# Tuning a minibinder against LCK_00599

The starting design is a 64-residue minibinder set against the UPF0398 protein LCK_00599 from Leuconostoc citreum.

Target sequence: MSRLWITGYRSYEIGTFGDKDPKILVMKYAIKQLVRQQLENGLEWVLTGGQLGVEQWTIEVVLALKKDWPMLKVAMMLPFEDFGSQWQPNSQSKLQVLKQGVDFVDSVSHATYQGPGQLQNYQAFMLNHTDAALLFYDPEFEGKAKYDYKIIQQHQRKTPYPLTLIDMDQLQDYATTYSEQQAENDFFE

Starting design: MISNYRGYPSPEAFREAVRAGDPQALDALHDPSSDLEFESSGEALRRAEEQNREALRKLEELLR

The binder's helix 2 lies against target Y12, W87 and Q88, and binder D31, just beyond it, forms a salt bridge with target R10. Helix 3 sits among target Y113, L119 and Y147, while helix 4 runs across target F104, F125 and H129.

No affinity measurements back these outcomes; they and the structures are computed predictions. Each step mutates the baseline, the best design so far.

## 1. N4→H, D35→M, S40→L, L59→Y

Together, these mutations come out behind in the prediction and are dropped. Previously, binder D35 and S40 hydrogen-bond to the target, and L59 rests among target F104, F125 and H129. The mutant cannot be placed reliably, so its contacts offer no explanation.

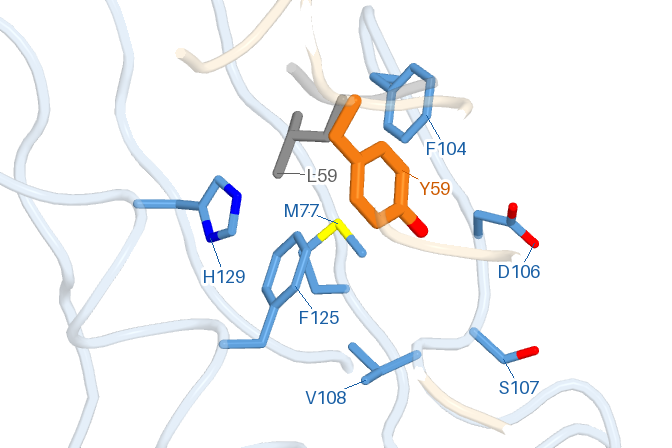
L59→Y near target F104, F125 and H129, with the old side chain gray, the new one orange and target residues blue. The close-ups each come from a single predicted structure, whose polar contacts are dashed; the text goes by what most predictions agree on, which may be fewer bonds.

## 2. E39→A, L56→S

This pair is predicted to be tolerated, without gain, so the baseline stays. Loop residue A39 finds target P116 and Q120. In helix 4, S56 trades leucine's packing against target F125 and H129 for a hydrogen bond to H129. Binder E37 loses its salt bridge to target K146, perhaps offsetting the gains.

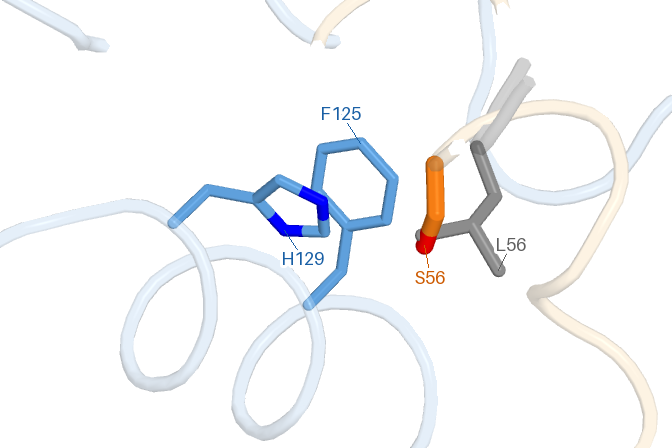
L56→S beside target F125 and H129.

## 3. I2→V, H30→F, L56→S

The prediction is about level, and nothing carries forward. The shorter V2 gives up isoleucine's hydrophobic contacts with target Y9, I14, F141 and M168, suggesting that they are dispensable. In helix 2, F30 meets target Q86 as histidine does.

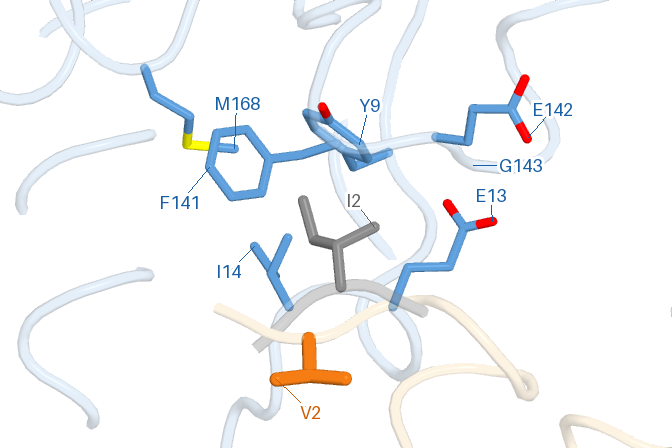
I2→V near target Y9, I14, F141 and M168.

## 4. D35→E, L56→S, L62→A

This design is more likely to bind, by the model, and becomes the baseline. In helix 3, the longer E35 keeps the hydrogen bond to target Y113 and adds packing against it. In helix 4, A62 keeps target F104 but loses W45, while binder E60 gains a salt bridge to target R3. No single mutation can take the credit.

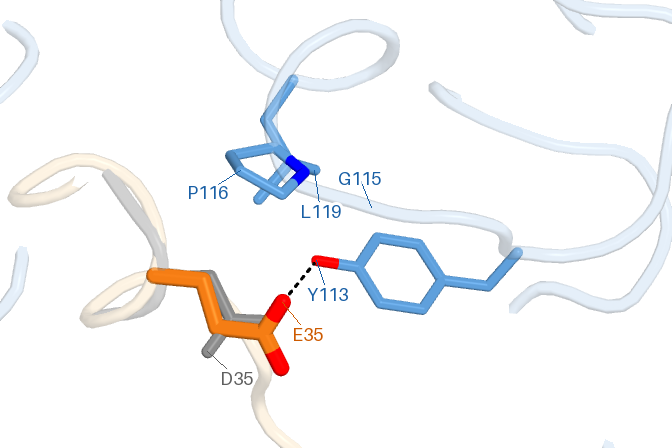
D35→E beside target Y113 and P116.

## 5. Q24→R, E35→D, S56→L

The combination is predicted to be damaging and is discarded. In helix 2, R24 reaches beyond target Y12 to G15 and F17. However, D35 loses its packing against target Y113, and L56 cannot offer target H129 a side-chain hydrogen bond. The arginine or either reversion could be responsible.

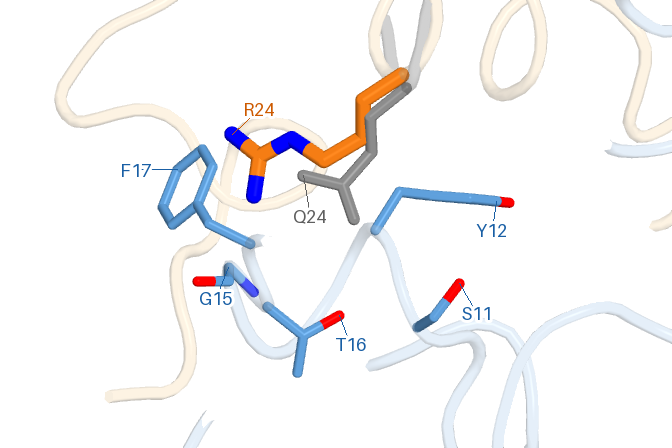
Q24→R near target Y12, G15 and F17.

## 6. I2→V, Q24→R, H30→F

These mutations fall far behind in the prediction, leaving the baseline intact. No dependable binding arrangement emerges. Since V2 and F30 are tolerated in step 3, suspicion falls on R24, although the background differs.

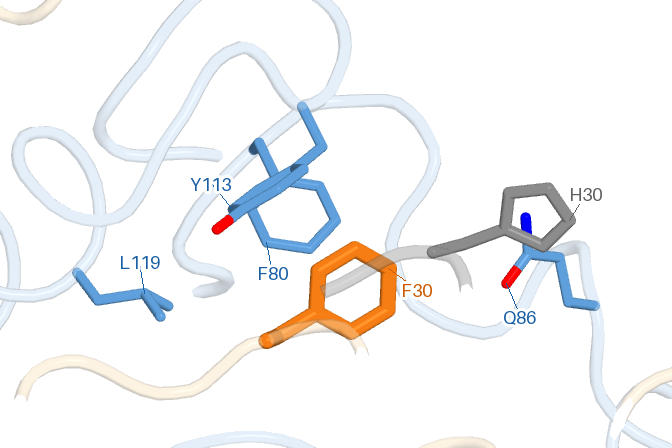
H30→F near target F80 and Q86, with the old binder overlaid on the new pose.

## 7. Y8→W, Q24→I

By the model, binding is about as likely as before, and neither mutation is kept. W8 brings a larger ring against target Y12 from a loop position that had no lasting contact, and I24 also touches Y12. Packing lost elsewhere, at target F125 and Y147, may cancel any benefit.

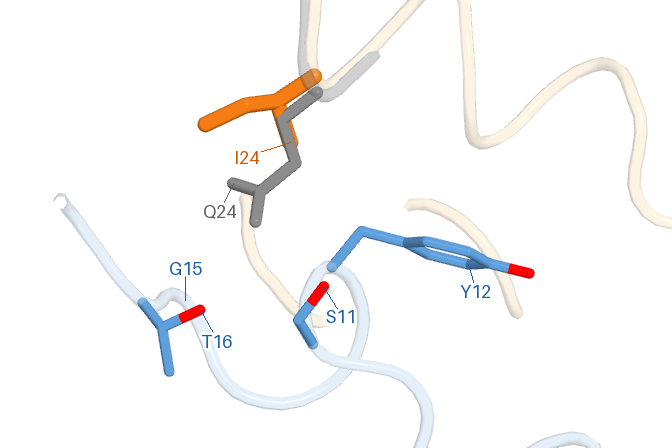
Q24→I beside target Y12 and T16.

## 8. I2→V, Y8→W, E39→A, R46→E

This set is predicted to be advantageous, and all four mutations enter the baseline. W8 meets target Y12, and A39 nestles against target P116 and Q120, whereas V2 and helix 4's E46 make no persistent contact. The added loop packing plausibly helps, though W8 and A39 have each appeared in a neutral step.

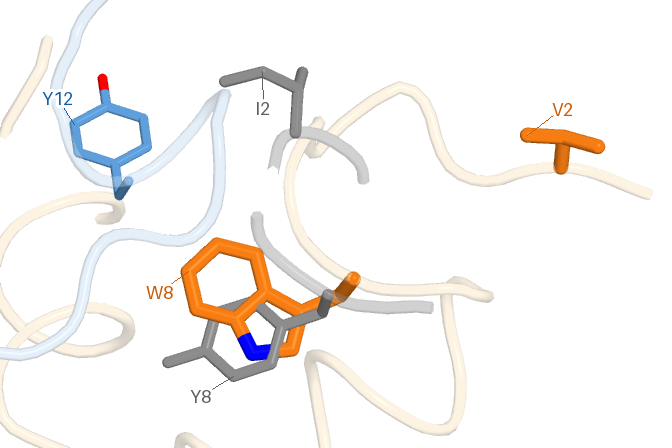
I2→V and Y8→W with target Y12, the old binder overlaid on the new pose.

## 9. Q24→R, H30→F, A39→L

The model rates this variant less likely to bind, so it is set aside. R24 leaves target Y12 and forms a salt bridge with target D19, while F30 and L39 keep their predecessors' partners. Binder W8 also loses Y12, so the new charge pair may not repay the lost packing.

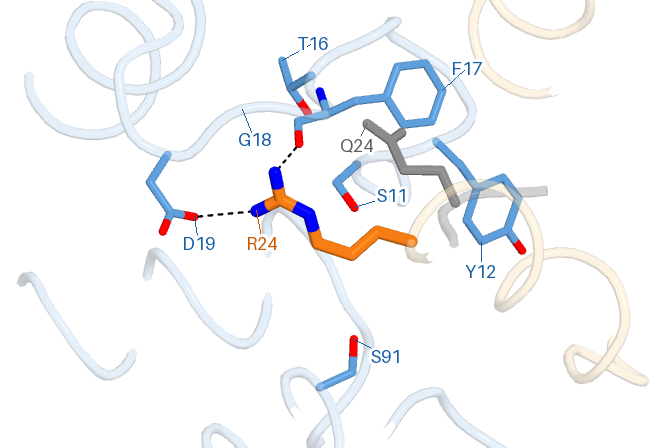
Q24→R near target Y12, F17 and D19.

## 10. A39→E, S56→L

Restoring these two starting residues is predicted to be very damaging, and the baseline holds. E39 lets go of target P116 and Q120, and L56 replaces the hydrogen bond to target H129 with packing. The opposite swap is neutral in step 2, so the pair's value appears to depend on the surrounding sequence.

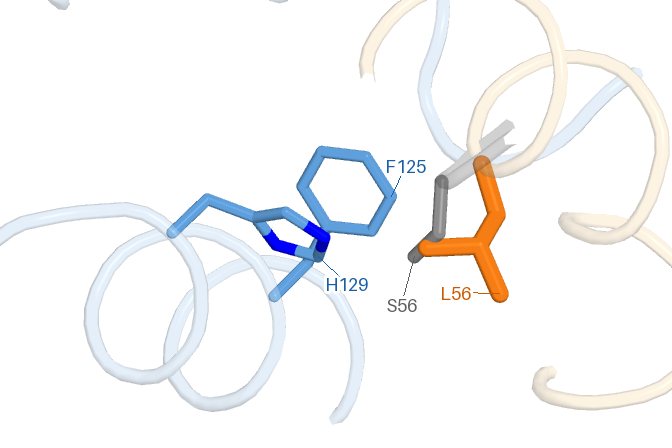
S56→L beside target F125 and H129.

## 11. S41→Q, K58→N

The pair comes out slightly ahead in the prediction and is carried forward. Loop position 41 only grazes target Q120, before and after. In helix 4, N58 gives up lysine's salt bridge to target D106. These contacts do not explain the small gain.

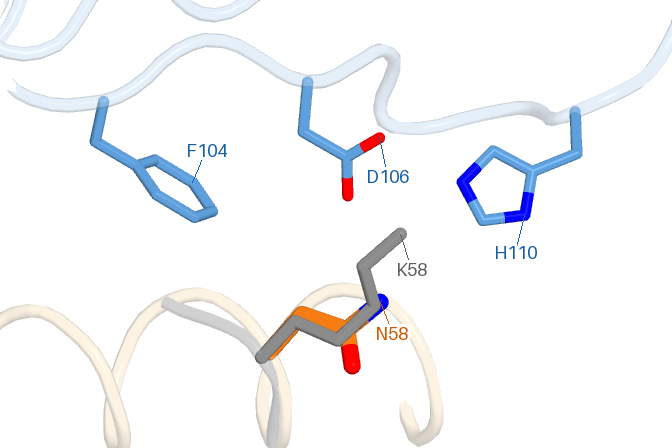
K58→N near target F104, D106 and H110.

## 12. A28→M, E60→S, A62→F

This variant is much less likely to bind, by the model, and is dropped. The short, neutral S60 loses glutamate's salt bridge to target R3 and hydrogen bond to target H129. That is a plausible cause, but added bulk may also matter: M28 still touches target Y12, and F62 spreads across target W45, D103 and F104.

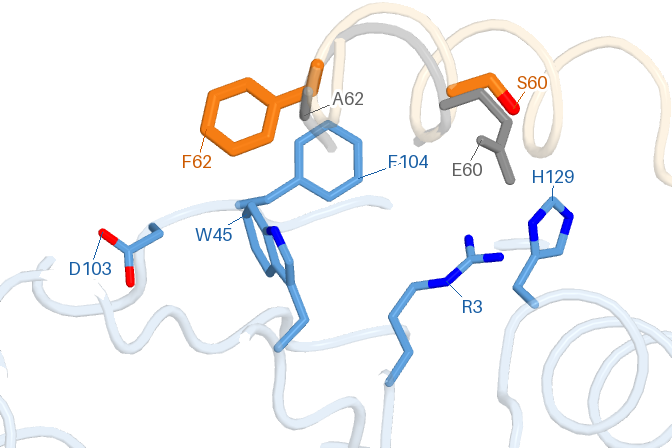
A62→F and E60→S near target R3, W45, F104 and H129.

## 13. S3→E, S40→D, N58→R

The predicted effect is neutral, so the baseline stands. E3, near the N-terminus, has no stable partner. Loop residue D40 preserves the bond to target Q120, which uses the binder's backbone. R58 forms a salt bridge with target D106 and a hydrogen bond with target H110, without evident benefit.

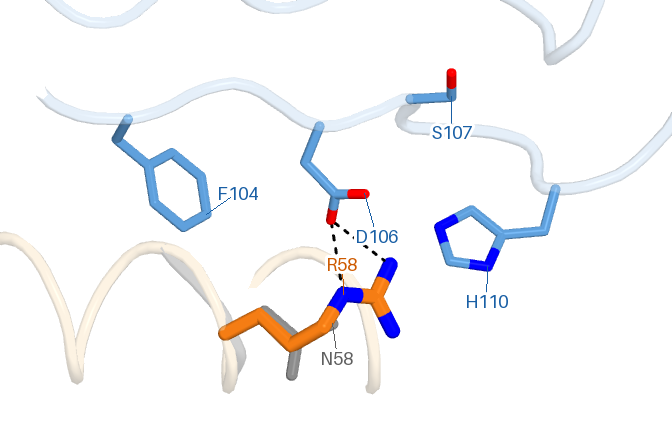
N58→R beside target D106 and H110.

## 14. S40→L, L45→K, N52→Y

The prediction puts this trio behind, and it is not kept. L40 loses target Q120, and in helix 4 the charged K45 loses leucine's nonpolar contact with target A124. Y52 gains a hydrogen bond to target N128, but the binder shifts and its W8 leaves target Y12. The wider disruption probably outweighs the local gain.

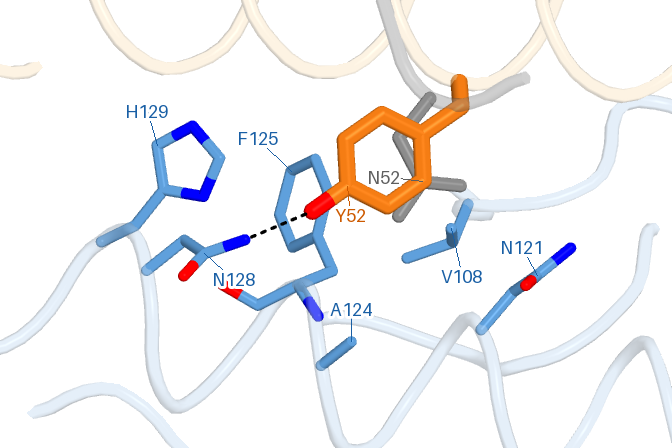
N52→Y among target V108, N121, F125 and N128.

## 15. S3→E, D27→N, N58→R

These changes are predicted to be tolerated but do not displace the baseline. In helix 2, N27 keeps aspartate's contacts with target L52, W87, Q88 and S91, suggesting that shape and hydrogen bonding matter more here than charge. E3 stays unengaged, and R58 again pairs with target D106.

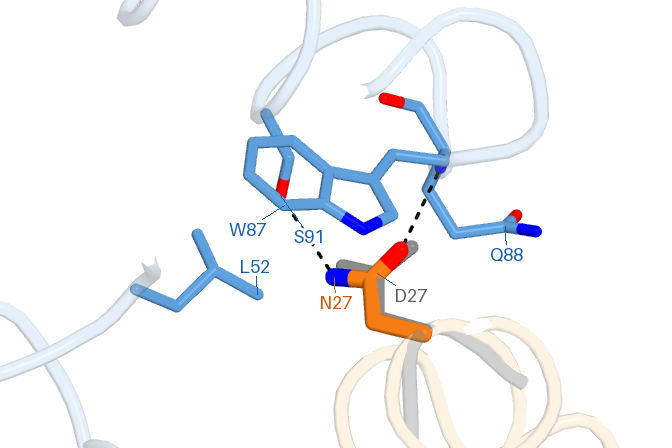
D27→N among target L52, W87, Q88 and S91.

## What the predictions favor

The best design comes from step 11 and is far more likely to bind than the start, by the model, with moderate confidence in its interface. It carries I2→V, Y8→W, D35→E, E39→A, S41→Q, R46→E, L56→S, K58→N and L62→A.

Final design: MVSNYRGWPSPEAFREAVRAGDPQALDALHDPSSELEFASQGEALERAEEQNREASRNLEEALR

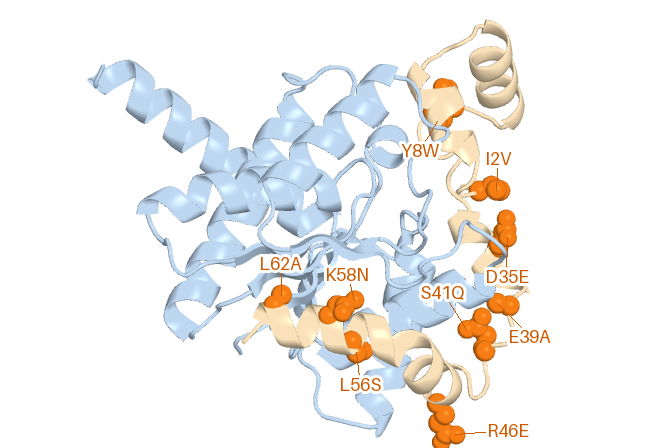
The final complex, with the target pale blue, the binder pale orange and side chains that differ from the start as orange spheres.

The modelled interface rests on binder D27 hydrogen-bonding to target Q88 and S91, and on acidic D31 pairing with target R10 and K144. Nonpolar P32 and L36 lie against target L119, and L59 against target F104 and F125. Of these binder residues, D31, P32 and L36 are never varied.

Because mutations come in groups, preferences at single positions are inferences. The predictions favor a large aromatic at binder position 8 for target Y12, glutamate at 35 for target Y113, and alanine at 39 for target P116 and Q120. Along helix 4, they favor a small polar residue at 56 for target H129, an acid at 60 for target R3, and a small side chain at 62 beside target F104. A salt bridge from position 58 appears unnecessary.

The predictions disfavor every combination containing arginine at binder position 24 or leucine at 40, as well as those that add bulk while giving up the nonpolar contact at 45 or the acid at 60.